# Side-chain swaps in a nanobody against a DUF600 protein

Our target is a DUF600 family protein from Novosphingobium, possibly just one domain of it.

Target sequence: MGSSDSADRQSNYRRIVDIIDEFVESDGKIFSYCMADDGFVSIAVYSEEGDHILRHDMLDKLSDPVLDAWYAEPKGKRWEYFELIINDADFTFDFTYPGEFDPDEGWSDRETRLLEKNLGRKPVDYGSAEGWVYPE

The site is an acid-rich patch of strands, loops and short helices, with the target's Trp107 and Tyr126 among its aromatic residues. Our binder is a nanobody, numbered sequentially along the chain rather than by an antibody scheme.

Starting nanobody: QVQLQESGGGSVQAGGSLRLSCVASGSSLSNSFVDWYRQAPGKQRELVAGIIGRGLTNYGDFVKGRFTISRDNAKNTVYLQMDSLKPEDTAVYYCAAGPLRSGGSGEIYWGHGTQVTVSS

Co-folded model of the target and the binder:
């Protein structure tokens, strides 16, 4: 049972990667930031598009997979958020746990910082009629 | 079209109280995070308080129990109750909320800010 628990956890995160690979086409890196709590998930998926970044609406596709992965972690040892980089056939998860992040950083600033950390300071296309959003 | 509107700012003497409101139109706040930030002239923006999901809250260290963030989903509004105000609390207060999917793939929106002035 212990070895199947580890394999189950690995398969949950592979499922997240597989969904992103299926629905996000990009020649560049893909970055995802996902935050979860009991009954709540926030999902950001960005792809590097040369001189800009494209944000993909993956909430409906990733909400259940991300929550499943979060709930499958042992109670009391669940992550606060993860950063996922997908680059061609490779992917890397970096998990951050309660107590490991700056409590004085708001959630809005966190997402912006993580995006710039992982994909750099580039304009972001959110798909809105207002056009691209340029970094400050 | 999504908009965030802050209100409730003004002038108050040290030790007084104010209640700020952040009202969203064009999208629901019920499944988003909402942060309050403040910025004084010449200083960096800093977190005051945030609220997500089932009422999980976060407070900037300087708050030290003086402020309370709360949510009223029926009014699509987040409040910041500020008690025991000090001159150091003088700043423009902004709300930010997101990701809000109306009009795009999920963007963080910022209000225009409301001035709070605390006199000694």
């Amino acid at each position: 049972m212990g070895s199947s628990d580890s394999a189950d956890r690995q398969s949950n995160y592979r499922r997240i990667v597989d969904i992103i690979d299926e629905f996000v086409e990009s020649d560049g890196k893909i970055f995802s930031y996902c935050m979860a709590d009991d009954g709540f998930v926030s999902i950001a998926v960005y792809s590097e598009e040369g001189d800009h970044i494209l944000r993909h609406d993956m909430l409906d596709k990733l909400s259940d997979p991300v929550l499943d992965a979060w709930y499958a972690e042992p109670k009391g040892k669940r992550w606060e958020y993860f950063e996922l980089i997908i680059n061609d056939a490779d992917f890397t998860f970096d998990f951050t746990y309660p107590g490991e992040f700056d409590p004085d950083e708001g959630w809005s600033d966190r997402e912006t910082r993580l995006l710039e950390k992982n994909l750099g300071r580039k304009p972001v296309d959110y798909g809105s009629a207002e056009g691209w959003v340029y970094p400050e | 079209q999504v908009q965030l509107q802050e209100s409730g700012g003004g002038s108050v003497q040290a030790g007084g109280s104010l209640r700020l409101s952040c009202v969203a139109s064009g999208s629901s706040l019920s499944n988003s995070f909402v942060d309050w930030y403040r910025q004084a002239p010449g200083k960096q923006r800093e977190l005051v308080a945030g609220i997500i999901g089932r009422g999980l809250t976060n407070y900037g260290d300087f708050v030290k129990g003086r402020f309370t963030i709360s949510r009223d989903n029926a009014k699509n509004t987040v409040y910041l109750q500020m008690d025991s105000l000090k001159p150091e609390d003088t700043a423009v207060y902004y709300c930010a909320a997101g990701p809000l999917r109306s009009g795009g793939s999920g963007e963080i929106y910022w209000g225009h800010g409301t001035q709070v002035t605390v006199s000694s």

Every structure and binding outcome here comes from a model, and none has been measured. We compare each mutant with the parent sequence, meaning the best design up to that point.

## Tyrosine in place of Asp35

We begin with tyrosine in place of the binder's Asp35, in CDR1, and predicted binding is greatly reduced. The aspartate hydrogen-bonds to the backbone of target Trp107 and Ser108, and also to the Ser108 side chain. A bulky ring probably cannot reproduce that arrangement, and the model finds no reliable placement for the mutant. We keep aspartate.

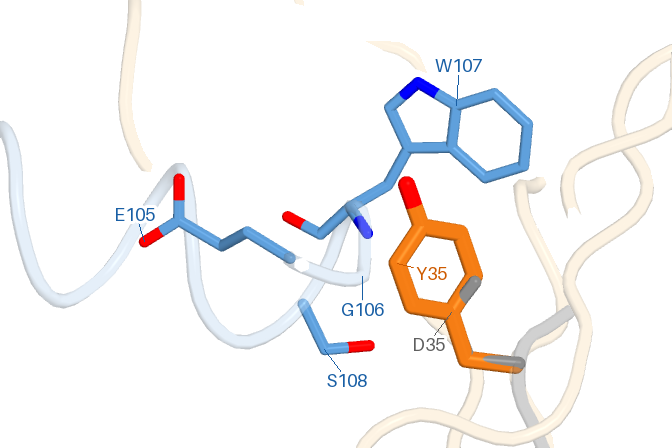
Tyrosine in place of Asp35, overlaid on the parent pose near target Gly106, Trp107 and Ser108, with the old side chain gray, the new one orange and target residues blue. Only one of the repeated predictions is pictured each time, with dashes for its possible hydrogen bonds; some don't hold up in repeat predictions, and the text doesn't count them.

## Valine in place of Ile52, glutamine in place of Glu107

With valine in place of Ile52 in CDR2 and glutamine in place of Glu107 in CDR3, predicted affinity rises. Valine still rests against target Phe40 and Trp107, though it loses Met35. Glutamine keeps the contact with target Tyr126 while removing a negative charge near target Glu130, which now hydrogen-bonds to the binder's Tyr109.

Relief of repulsion is a plausible explanation, but we cannot separate the two swaps. Both enter the parent sequence.

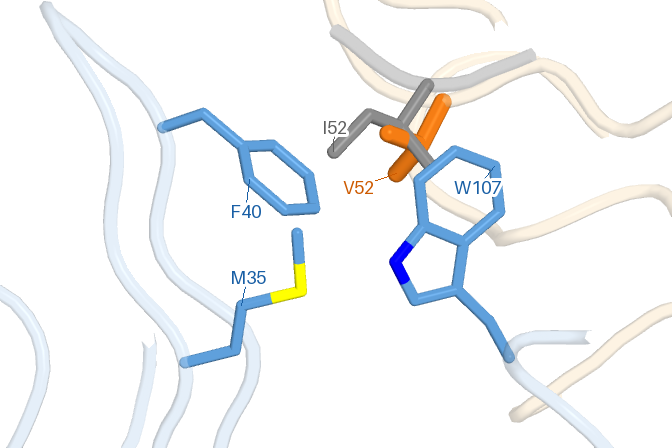
Valine in place of Ile52, with target Met35, Phe40 and Trp107.

## Leucine in place of Asp35

Leucine in place of the binder's Asp35 gives a far poorer predicted binder, with no trustworthy pose. Leucine is closer to aspartate in shape, but its side chain cannot hydrogen-bond to target Trp107 or Ser108. Taken with tyrosine, this suggests a need for a compact polar group. Aspartate stays.

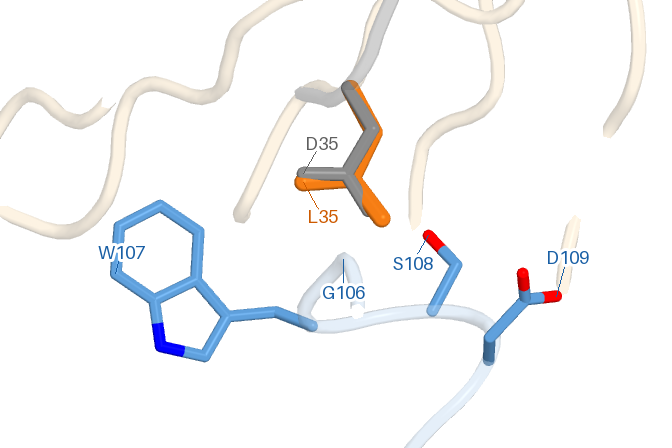
Leucine in place of Asp35, overlaid on the parent pose beside target Gly106, Trp107, Ser108 and Asp109.

## Isoleucine in place of Val52, glutamate in place of Asn58

Next come isoleucine in place of Val52 and glutamate in place of Asn58, both in CDR2. This mutant is much less likely to bind, by the model, and its position on the target becomes uncertain.

Both parent residues lie against target Trp107. The starting design accommodated isoleucine, so suspicion falls on the glutamate, which would bring negative charge to an acidic surface. That remains an inference, and we take neither swap.

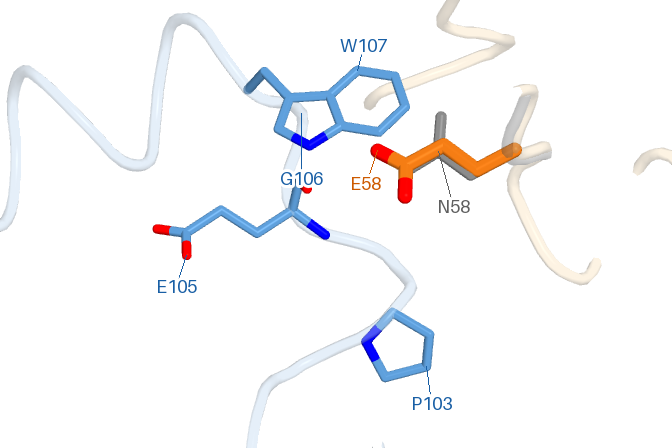
Glutamate in place of Asn58, overlaid on the parent pose near target Pro103, Glu105, Gly106 and Trp107.

## Aspartate in place of Gln107

Put aspartate in place of the binder's Gln107, and predicted affinity falls sharply. Glutamine leans on target Tyr126, whereas the mutant has no dependable pose. Aspartate would restore negative charge near target Glu130. Since glutamate did allow a pose at the start, the shorter reach may matter too. We retain glutamine.

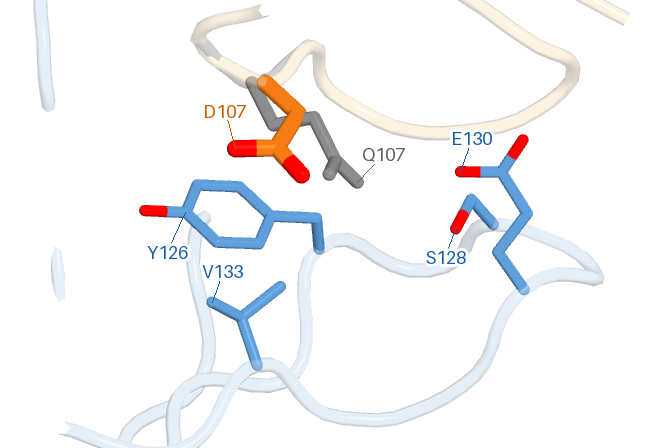
Aspartate in place of Gln107, with target Tyr126, Ser128, Glu130 and Val133.

## Tyrosine in place of Leu56, serine in place of Tyr109

With tyrosine in place of Leu56 in CDR2 and serine in place of Tyr109 in CDR3, predicted binding is heavily reduced. Leu56 sits against target Asp37 and Trp107, while Tyr109 touches and hydrogen-bonds to target Glu130. The model cannot place this mutant with confidence. Crowding at 56, lost reach at 109, or both could be responsible, and we drop the pair.

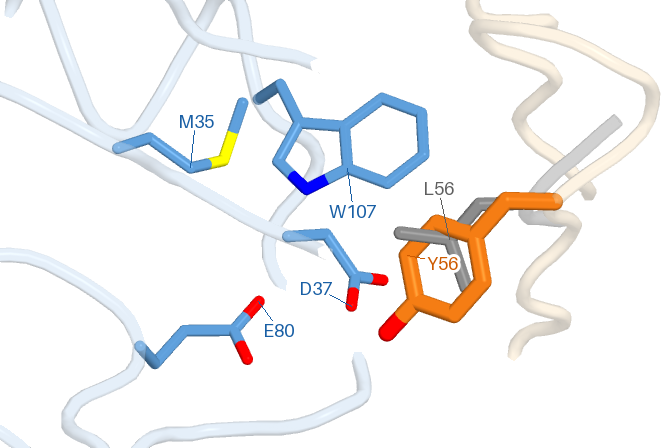
Tyrosine in place of Leu56, with target Met35, Asp37, Glu80 and Trp107.

## Threonine in place of Gly103

Threonine in place of the binder's Gly103, in CDR3, leaves predicted binding essentially unchanged. Glycine grazes target Gly127, and threonine extends that light touch to Ser128 and Ala129. The binder's Arg101 gains contact with target Leu59 and a salt bridge to Asp60, without evident benefit. The parent sequence stands.

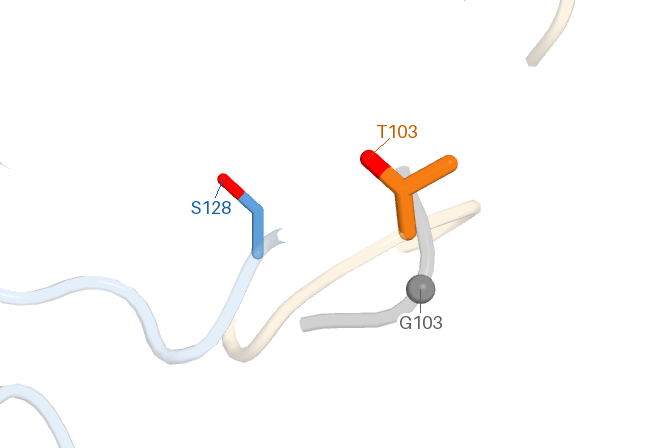
Threonine in place of Gly103, near target Ser128.

## Glutamate in place of Pro99, tyrosine in place of Arg101

Two CDR3 swaps, glutamate in place of Pro99 and tyrosine in place of Arg101, make a poorer predicted binder. Proline's faint contact with target Arg55 disappears. Arginine's salt bridge to target Asp57 goes too, and tyrosine only brushes Leu59. The binder's Ser105 also loses contacts with target Arg55 and His56.

Losing a positive charge while adding a negative one probably suits this surface badly, though neither swap is tested alone. Neither is kept.

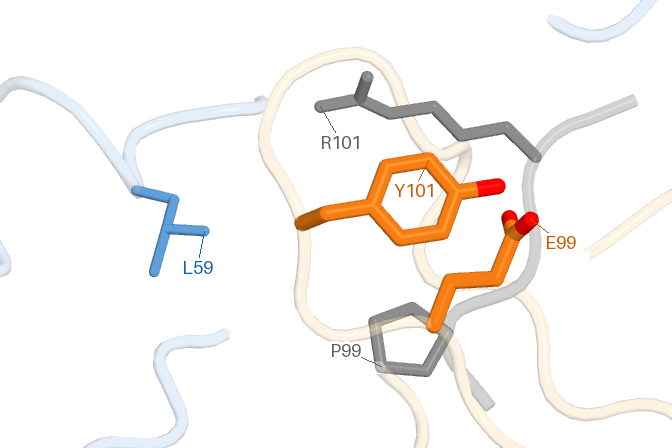
Tyrosine in place of Arg101 and glutamate in place of Pro99, with the old binder overlaid on the new pose and target Leu59 drawn.

## Aspartate in place of Gly103

With aspartate in place of the binder's Gly103, predicted affinity falls. The new side chain finds no lasting partner, and the binder's Ser105 loses its hydrogen bonds to target Arg55, although Arg101 again picks up target Leu59 and Asp60. Because threonine is tolerated, the charge may be what unsettles the loop. Glycine stays.

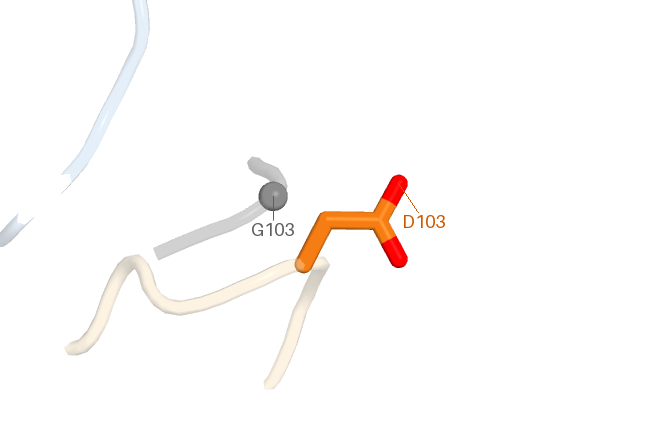
Aspartate in place of Gly103, with no target residue close enough to draw.

## Leucine in place of Gly104

Leucine in place of the binder's Gly104 makes the nanobody far less likely to bind, by the model. Glycine lightly touches target Asp57 and the stretch from Tyr126 to Ser128. Leucine presses on Gly127 and Ser128, but the binder's Ser105 loses a hydrogen bond to target Arg55 and its packing against Arg55 and His56. The extra bulk seems to displace CDR3, and we discard the swap.

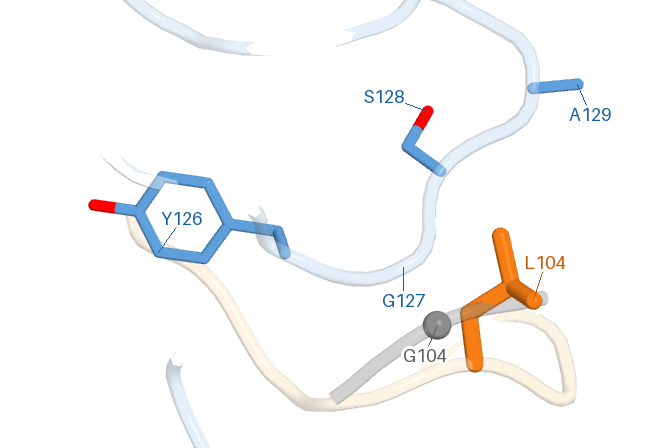
Leucine in place of Gly104, with target Tyr126, Gly127, Ser128 and Ala129.

## Valine in place of Phe33

Back in CDR1, valine in place of the binder's Phe33 reduces predicted binding. The ring spans target Met35, Ser42 and Trp107, whereas valine reaches only the tryptophan. The smaller side chain probably leaves this space underfilled, so we do not adopt it.

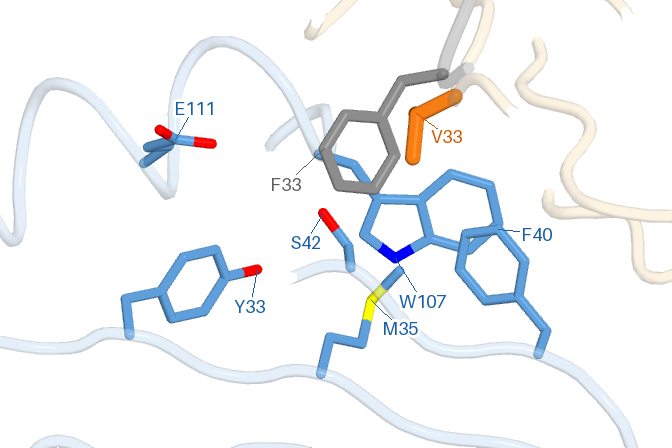
Valine in place of the binder's Phe33, with target Met35, Phe40, Ser42, Trp107 and Glu111.

## Tyrosine in place of Phe33

Tyrosine in place of the binder's Phe33 improves predicted binding. The ring keeps target Ser42 and Trp107, adds Ser108 and Glu111, and hydrogen-bonds to Glu111. It gives up target Met35, which the binder's Val52 now touches. The likely advantage is a hydroxyl that reaches an acidic partner while the ring stays packed. This mutant becomes the parent sequence.

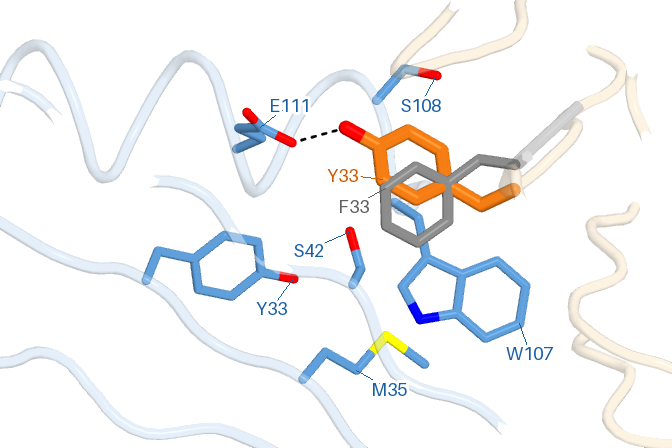
Tyrosine in place of the binder's Phe33, with target Met35, Ser42, Trp107, Ser108 and Glu111.

## Serine in place of Gly104

With serine in place of the binder's Gly104, we get a better predicted binder. Glycine's glancing contacts give way to firmer packing on target Tyr126. The binder's Arg101 also settles against target Asp57 and Leu59 and forms a salt bridge to Asp60, though that bridge appeared earlier without a gain. Serine may fill a small gap without the disruption leucine causes. We carry it forward.

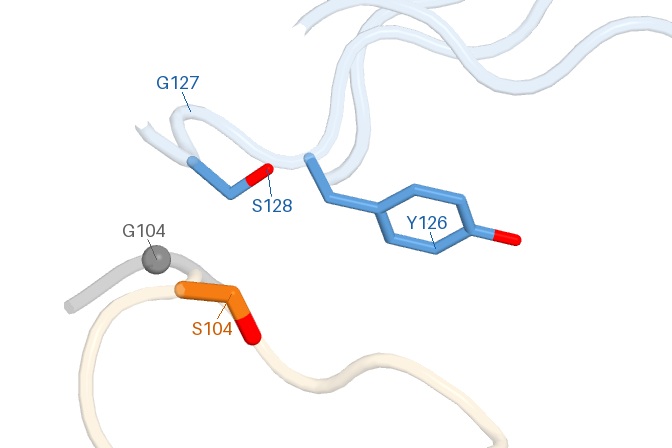
Serine in place of Gly104, with target Tyr126, Gly127 and Ser128.

## Histidine in place of Tyr33

Histidine in place of the binder's Tyr33 sends predicted affinity steeply down, leaving no convincing pose. Tyrosine lies against target Ser42, Trp107 and Ser108 and hydrogen-bonds to Glu111. Phenylalanine manages without that bond, so histidine's smaller, more polar ring may be the trouble, although the contacts don't explain why even valine holds a pose. Tyrosine stays.

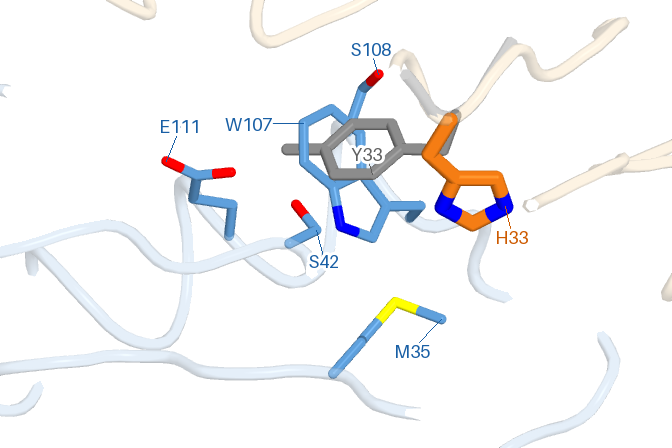
Histidine in place of the binder's Tyr33, with target Met35, Ser42, Trp107, Ser108 and Glu111.

## Alanine in place of Ser104

With alanine in place of the binder's Ser104, predicted binding is reduced. Packing on target Tyr126 fades to a light touch on Tyr126 and Asp57. Serine's hydroxyl apparently helps the fit, though it shows no hydrogen bond to the target. We keep serine.

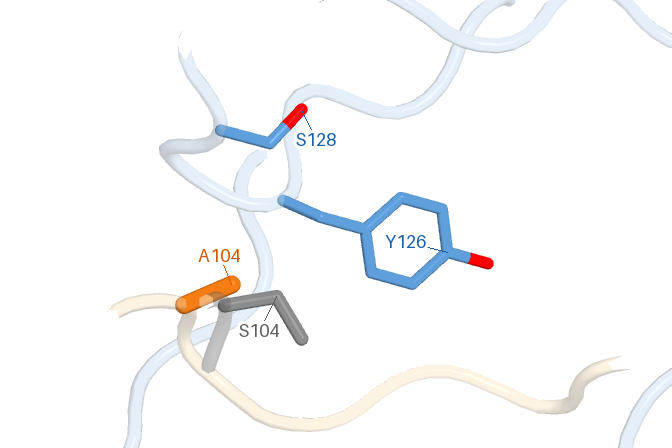
Alanine in place of Ser104, with target Tyr126 and Ser128.

## What this target wants

The best design carries Tyr33, Val52, Ser104 and Gln107. It is a far better predicted binder than the start, with a confidently modelled interface.

Final nanobody: QVQLQESGGGSVQAGGSLRLSCVASGSSLSNSYVDWYRQAPGKQRELVAGIVGRGLTNYGDFVKGRFTISRDNAKNTVYLQMDSLKPEDTAVYYCAAGPLRSGSSGQIYWGHGTQVTVSS

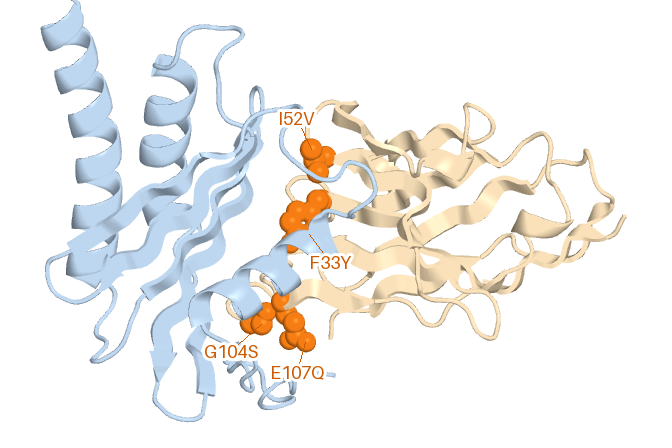
The final complex, with the target pale blue, the binder pale orange and side chains that differ from the start as orange spheres.

Around target Trp107, the predictions favor aspartate at binder position 35 for hydrogen bonds, and a six-membered aromatic ring at 33, preferably tyrosine to reach target Glu111. The binder's Val52, Leu56 and Asn58 complete the packing, while its framework Arg45 pairs with target Asp109.

In CDR3, the favored design has Arg101 facing target Asp57 and Asp60, with small, polar Ser104 and neutral Gln107 against target Tyr126. Its Ser105 hydrogen-bonds to the target backbone at Arg55 and Tyr126.

The predictions argue against tyrosine or leucine at binder position 35, valine or histidine at 33, and bulk at 104. They also discourage new acidic side chains: every mutant that adds one is a poorer predicted binder, though only the aspartates at 103 and 107 are tested alone.